A binder for this site on a DsrE family protein from Thermithiobacillus has to cover a helical surface of mixed character. Small alanine and glycine residues lie alongside larger nonpolar side chains, with an arginine and several glutamates among them. The problem is to bury the nonpolar surface without leaving those charges short of water or partners. All structures and changes in binding described here come from computation, not experiment.

Target sequence: MHWTIIIQSSPDAPQNPAFTALRLAGAAVADGEKVCLFLVEGALQLALQSPDIQGDEHFQAQRDMLLEYIEIGMNVQACGMCLTRECKNEGDLLPGVAKGSMKTLVASIRNSDRVLTF

Starting sequence of the 71-residue minibinder: STRSEQLFRLWKRTFLKRMRAIKDVSRALARAEARGESREEVERIERELRRVQRAYLVDIDAIEQAMAAVA

The two are predicted to dock like this:
Amino acid sequence: MHWTIIIQSSPDAPQNPAFTALRLAGAAVADGEKVCLFLVEGALQLALQSPDIQGDEHFQAQRDMLLEYIEIGMNVQACGMCLTRECKNEGDLLPGVAKGSMKTLVASIRNSDRVLTF
Amino acid sequence: STRSEQLFRLWKRTFLKRMRAIKDVSRALARAEARGESREEVERIERELRRVQRAYLVDIDAIEQAMAAVA
Repeated sequence: MHWTIIIQSSPDAPQNPAFTALRLAGAAVADGEKVCLFLVEGALQLALQSPDIQGDEHFQAQRDMLLEYIEIGMNVQACGMCLTRECKNEGDLLPGVAKGSMKTLVASIRNSDRVLTF
Repeated sequence: STRSEQLFRLWKRTFLKRMRAIKDVSRALARAEARGESREEVERIERELRRVQRAYLVDIDAIEQAMAAVA
């Protein structure tokens, strides 16, 4: 099946919903699912080459998970409007993260059997 | 360094090891399919894929249960 997982929570947010979403993505891959990750709002920090937040070991673990997902060929997108609002562009993204939009998110959702947000 | 920190480091190492194994076998399956290899060979690789996928689920679940018990 195809899943779209939308992450809006910052990787340093209380209770850490972004980490939970990344753990779910790993379990889904291990269950044989195809996963698309779509990063919006605070979750953009996971996808920036130079994050604006001060990272700790926990933040770095989340980035390492994202990098492994990119390596396995997972479709990872970052919201273009969110990039523009942060005065960033496509060149500021980690290699392998695509610039996405509400249009590409709708396409992902339409092609998915499951959609979750964190 | 606490037990929680030790378990979190184990979680990270296990995640990396098992996810990379899934990547490697998935690529081998894709190559076998692209080359038109025998049904028997494709099925062998599919069984290996299921094995490495299950190893991820089993190992990660066990570590996460241990982390919850310490919390």

The binder's first helix lays F8, W11, F15 and M19 against the target, with K12, L16, R20, K23 and R27 near its glutamates. I22 joins Q53, Y56 and L57 of the second helix around target A30, while binder E64 pairs with target R23. Each trial is compared with the parent sequence, meaning the best design up to that point.

## Trial 1: F15->M

The mutation F15->M, in the first helix, is predicted to destabilize the complex greatly. The phenylalanine lies against target M65, E68 and Y69, whereas methionine reaches only M65. A slim, flexible chain probably cannot replace the broad face of the ring. Binder K12 also swaps its salt bridge from target E57 to D64, and binder R9 takes up E57.

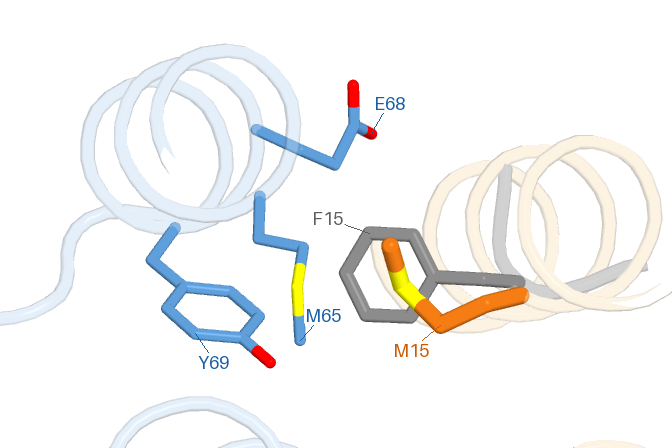
Binder F15->M beside target M65, E68 and Y69, with the old side chain gray, the new one orange and target residues blue. The close-ups each come from a single predicted structure, whose polar contacts are dashed; the description keeps to bonds found in a majority of the models.

## Trial 2: E64->T

With E64->T in the second helix, predicted binding is much weaker. The glutamate forms a salt bridge with target R23, while the short, neutral threonine makes no lasting contact with the target. Leaving the arginine without its partner is the likely cost, though binder K12 also loses its bridge to target E57.

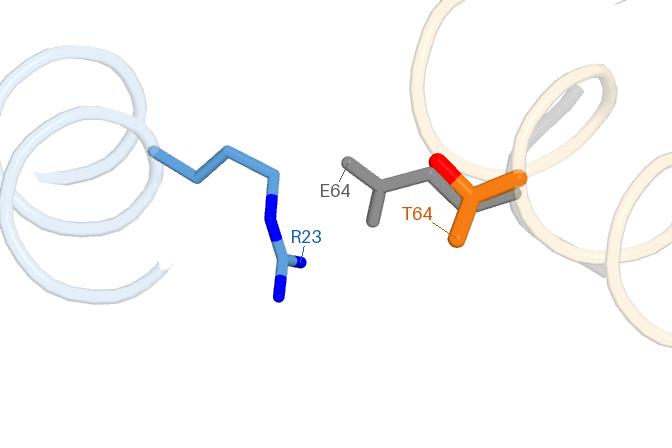
Binder E64->T and target R23.

## Trial 3: F15->Y

F15->Y is predicted to destabilize the complex severely. Tyrosine keeps the packing on target M65 and Y69 and even hydrogen bonds to Y69, but it loses E68. Binder K12 and R9 rearrange their salt bridges as in trial 1. Accommodating the hydroxyl may shift the ring, at a cost that the new hydrogen bond does not repay.

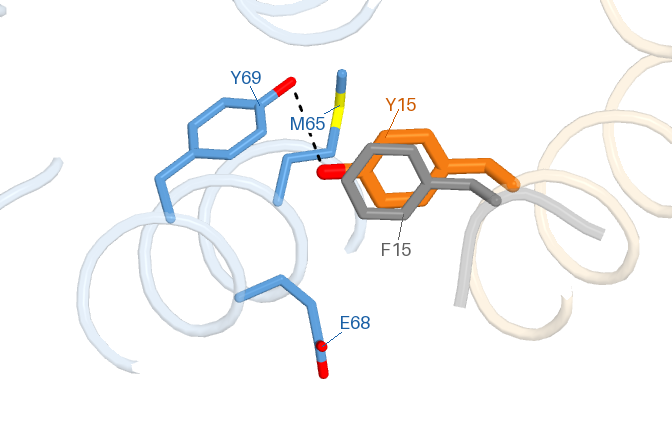
Binder F15->Y with target M65, E68 and Y69.

## Trial 4: F8->N and I22->E

Together, F8->N and I22->E make predicted binding far weaker. In the parent sequence, F8 rests on target E57 and A61, and I22 on target A30. The variant cannot be placed reliably on the target, so its contacts are unknown. Both mutations put polar groups where nonpolar ones pack, and either could be responsible.

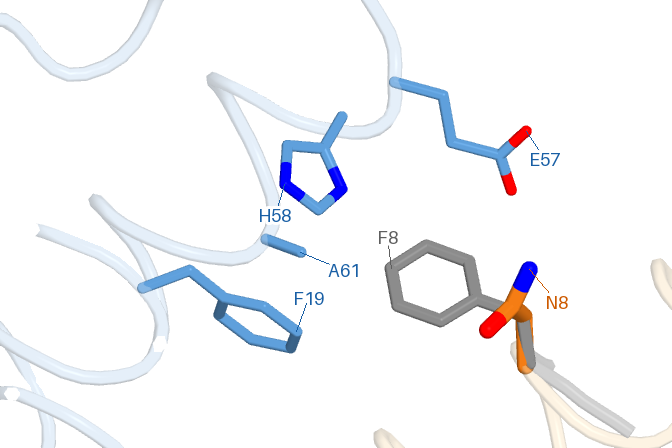
Binder F8->N, overlaid on the parent pose, with target F19, E57, H58 and A61.

## Trial 5: Q53->R

Q53->R, in the second helix, is predicted to stabilize the complex. Glutamine and arginine both pack on target A30, so the contacts do not explain the gain. A positive charge might suit the neighborhood of target D31, but no salt bridge is seen. R53 is carried forward into the parent sequence.

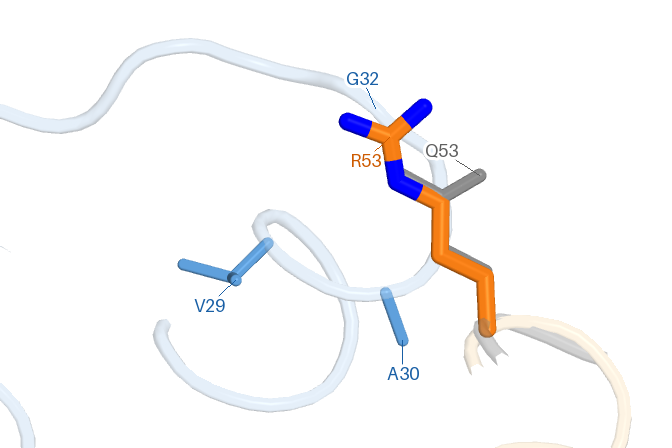
Binder Q53->R near target V29, A30 and G32.

## Trial 6: F8->Y and F15->Y

Predicted binding falls sharply when F8->Y and F15->Y are combined. In the current parent model, F8 touches target F19 and H58 as well as E57 and A61, and F15 still covers target M65, E68 and Y69. No trustworthy pose emerges for the variant. Since F15->Y is already costly alone, this says little about tyrosine at position 8.

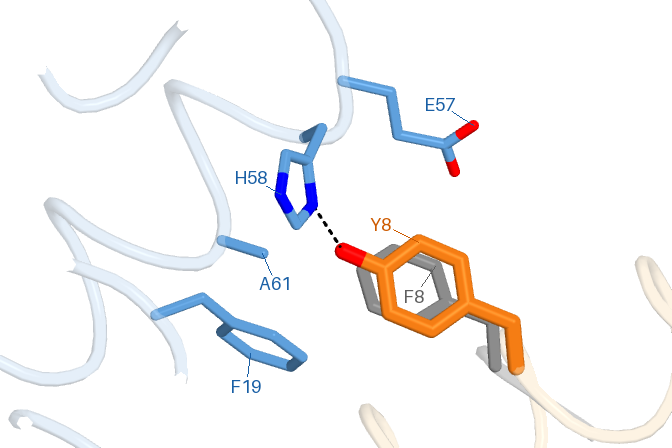
Binder F8->Y among target F19, E57, H58 and A61.

## Trial 7: E64->D

For E64->D, predicted binding is weaker. Aspartate retains the salt bridge to target R23, so the pairing alone does not account for the difference. Being one methylene shorter, it may meet the arginine at a poorer angle, and it is also less favorable in a helix. Taken with the larger loss for threonine, this suggests that both charge and length matter.

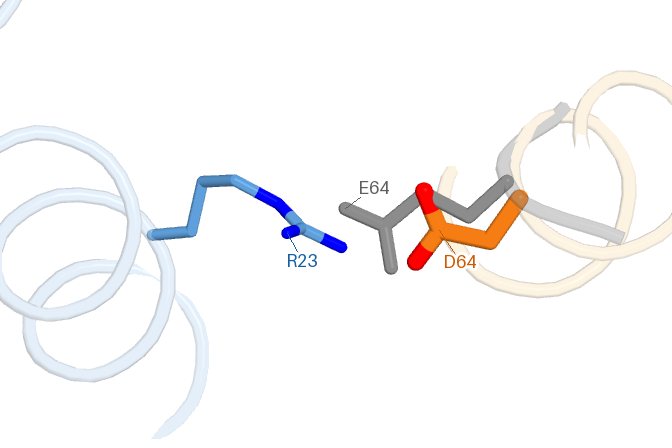
Binder E64->D opposite target R23.

## Trial 8: F8->L

The mutation F8->L is predicted to destabilize the complex. Leucine keeps target E57, H58 and A61 but misses F19, suggesting that it fills the space less completely than the ring. Other contacts move too: binder K12 turns from target E57 to D64, binder M19 trades target Y69 for E68, and binder R27 loses its hydrogen bond to the backbone of target E71.

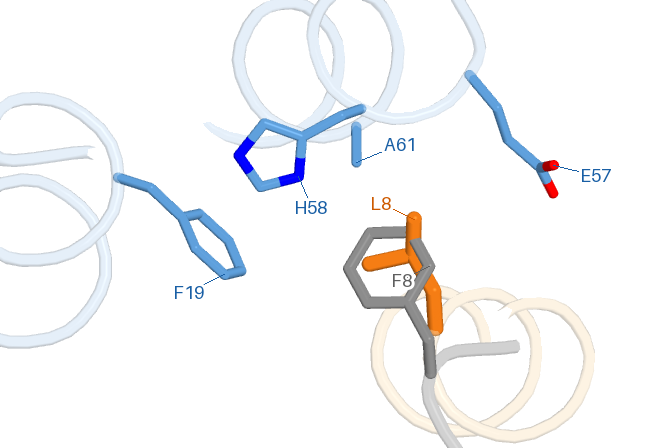
Binder F8->L with target F19, E57, H58 and A61.

## Trial 9: I22->M and R53->V

I22->M with R53->V gives much weaker predicted binding. Both original residues pack on target A30, one from each helix, and the variant has no dependable pose to compare with them. The replacements are both nonpolar, so hydrophobicity alone seems insufficient around this alanine. Their separate effects cannot be told apart.

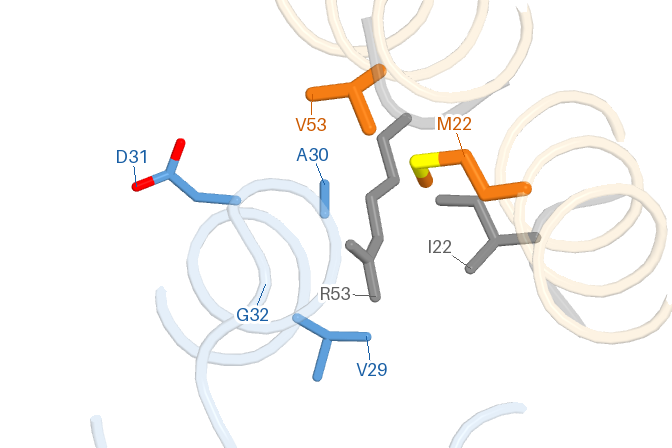
Binder I22->M and R53->V near target V29, A30, D31 and G32.

## Trial 10: R53->Q and L57->I

The pair R53->Q and L57->I is predicted to destabilize the complex substantially. Glutamine still meets target A30, but isoleucine touches only A30 where leucine also covers target A27. Undoing trial 5 presumably explains part of the loss. Isoleucine may add to it, because branching close to the backbone changes where the side chain can reach.

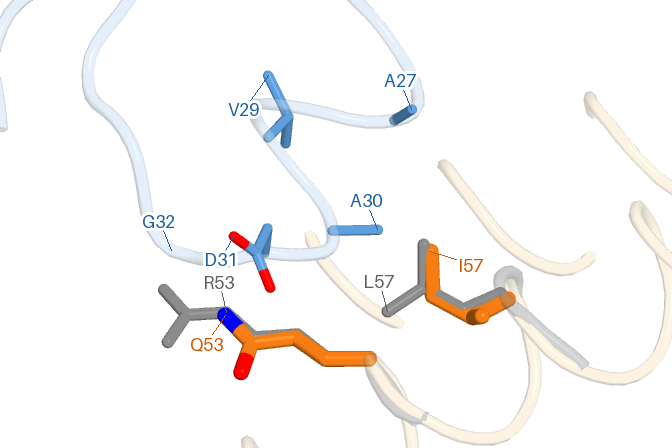
Binder R53->Q and L57->I alongside target A27, V29, A30, D31 and G32.

## Trial 11: F15->Y and R53->M

When F15->Y is paired with R53->M, predicted binding is far weaker. Methionine keeps the contact with target A30. Tyrosine again gains a hydrogen bond to target Y69 and gives up E68, while binder K12 moves from target E57 to D64 and binder F8 leaves target F19. The resemblance to trial 3 suggests that tyrosine could suffice to cause the loss, leaving the role of methionine open.

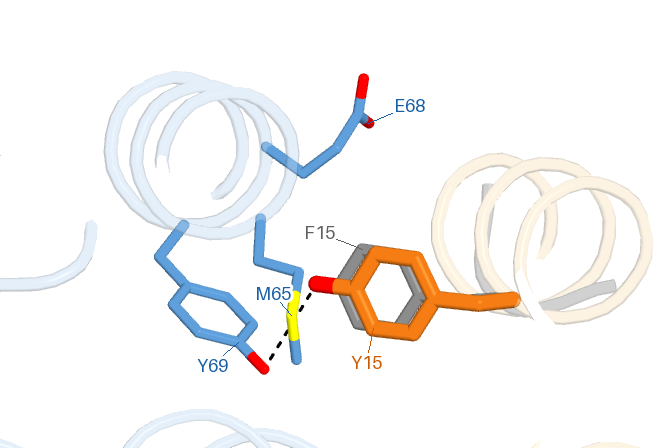
Binder F15->Y against target M65, E68 and Y69.

## Trial 12: L16->N and R20->H

L16->N and R20->H together weaken predicted binding. Both positions face target E68 from the first helix. Asparagine only grazes the glutamate on which leucine packs. Histidine still packs there, but offers a hydrogen bond in place of the arginine's salt bridge. Binder F8 also loses target F19. A looser hold on E68 is a plausible cause, though this trial cannot divide it between the mutations.

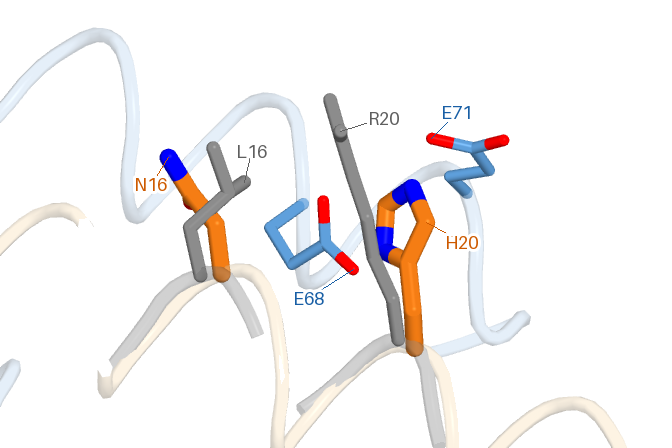
Binder L16->N and R20->H with target E68 and E71.

## Trial 13: F8->N and Y56->Q

Combining F8->N with Y56->Q is predicted to destabilize the complex heavily. This removes aromatic rings from separate parts of the interface, with F8 lying in the patch around target A61 and Y56 over target G26 and A30. The variant's placement is too uncertain to interpret. Smaller amides probably cover these surfaces poorly, but neither mutation is tested alone.

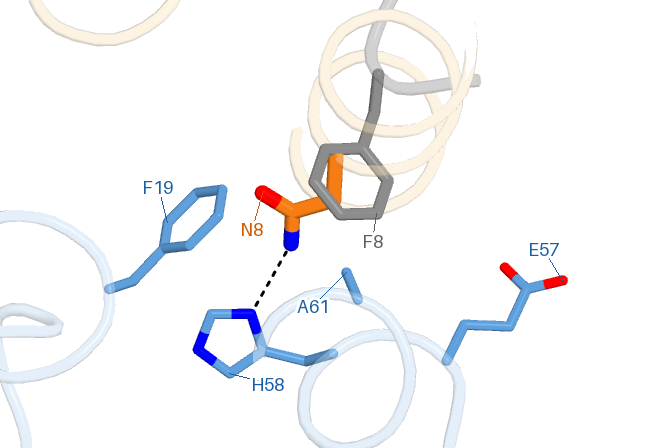
Binder F8->N beside target F19, E57, H58 and A61.

## Trial 14: L16->N

On its own, L16->N makes predicted binding weaker. Asparagine again hardly reaches target E68. Binder M19 picks up that residue, while binder R27 loses its hydrogen bond to the target E71 backbone. Lost packing may contribute, as may asparagine's low helix propensity. The loss in trial 12 therefore need not come from the histidine.

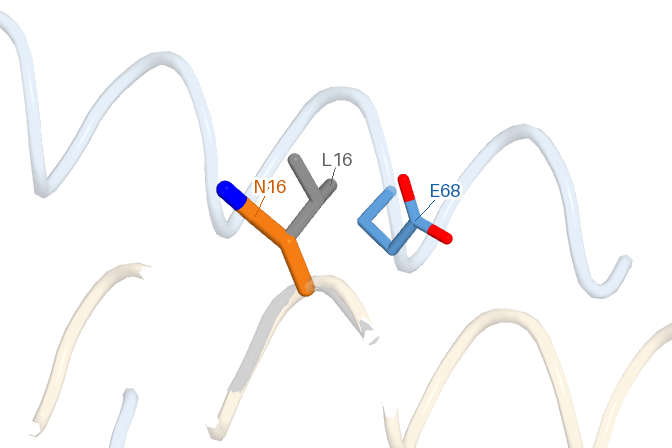
Binder L16->N next to target E68.

## Trial 15: W11->Q

With W11->Q, predicted binding is drastically weaker. The tryptophan spans target F19, R23 and M65 from the first helix, and without it no convincing pose is found. Because this is a single mutation, it points to the indole as an anchor, probably supplying a broad, flat surface that glutamine cannot match.

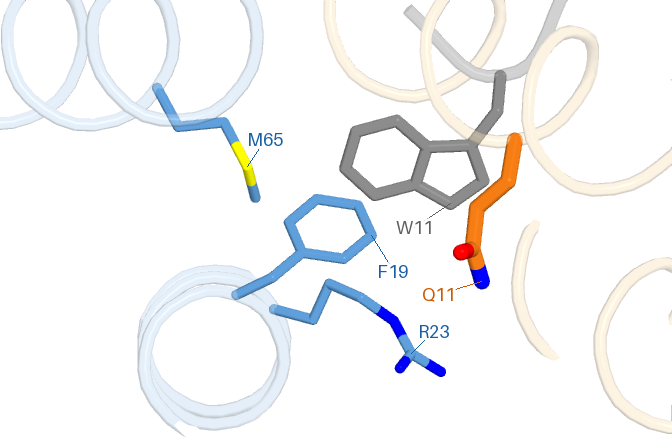
Binder W11->Q with target F19, R23 and M65.

## Trial 16: L16->K and K23->R

L16->K together with K23->R is predicted to stabilize the complex. Lysine makes only marginal contact with target E68, and the binder's new R23 packs on target E71 and I72 just as K23 does. These contacts reveal no clear source for the gain, and neither mutation can take sole credit.

Lysine favors a helix more than asparagine does and brings positive charge near the target's glutamates, which may explain why giving up leucine is tolerated here. Both mutations enter the parent sequence.

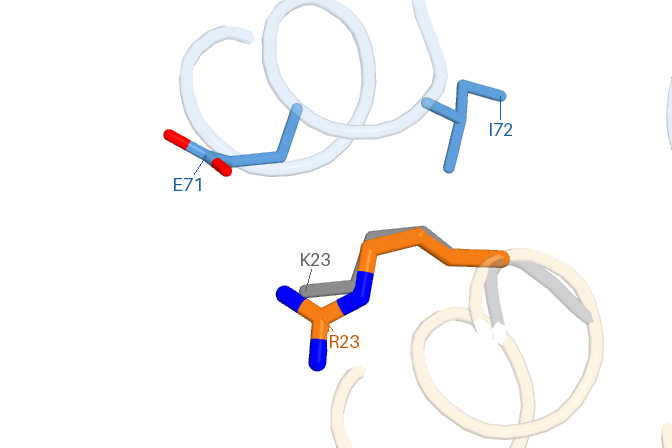
Binder K23->R beside target E71 and I72.

## Trial 17: Y56->W

For Y56->W, in the second helix, predicted binding is much weaker. Tryptophan keeps target G26 and A30 and adds A27, but binder M19 loses its packing on target G26 and Y69. The larger ring appears to crowd out the methionine, so a local gain in contact comes at the expense of the other helix.

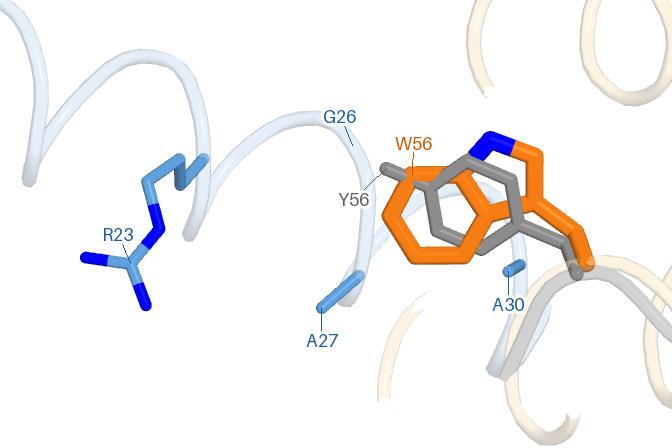
Binder Y56->W with target R23, G26, A27 and A30.

## What the target asks of a binder

The best design is that of trial 16, which carries L16->K, K23->R and Q53->R. Its predicted binding is much stronger than that of the starting design, and its interface is modelled with confidence. Binder R27 now has a salt bridge with target E71 in addition to the backbone hydrogen bond.

Final sequence: STRSEQLFRLWKRTFKKRMRAIRDVSRALARAEARGESREEVERIERELRRVRRAYLVDIDAIEQAMAAVA

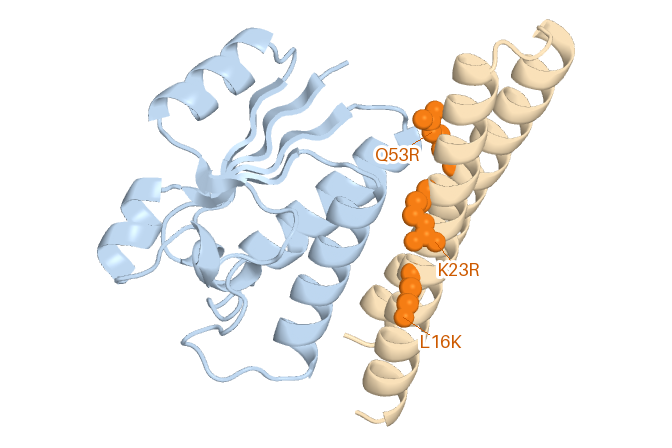
The final complex, with the target pale blue, the binder pale orange and side chains that differ from the start shown as orange spheres.

The predictions favor a row of aromatic residues on the binder's first helix: phenylalanine at 8 against target E57 and A61, tryptophan at 11 across target F19, R23 and M65, and phenylalanine at 15 on target M65, E68 and Y69. Over the small target residues G26, A27 and A30, they favor the existing fit of binder M19, I22, Y56 and L57. Of these, only Y56 is tested alone, and M19 is never mutated.

Around that packing, the models prefer long, charged side chains. Glutamate at binder position 64 meets the target's R23, and binder K12, R20 and R27 pair with target E57, E68 and E71. Arginine at binder position 53 is favored, as is the combination of K16 and R23, although none of these forms a salt bridge with the target.

The changes to avoid, by these predictions, are shrinking the aromatic anchors, adding a hydroxyl at binder position 15, placing asparagine at 16, enlarging the ring at 56, and shortening or neutralizing the acid at 64. An extra hydrogen bond or packing contact seems to be worth little here if it disturbs the surrounding fit.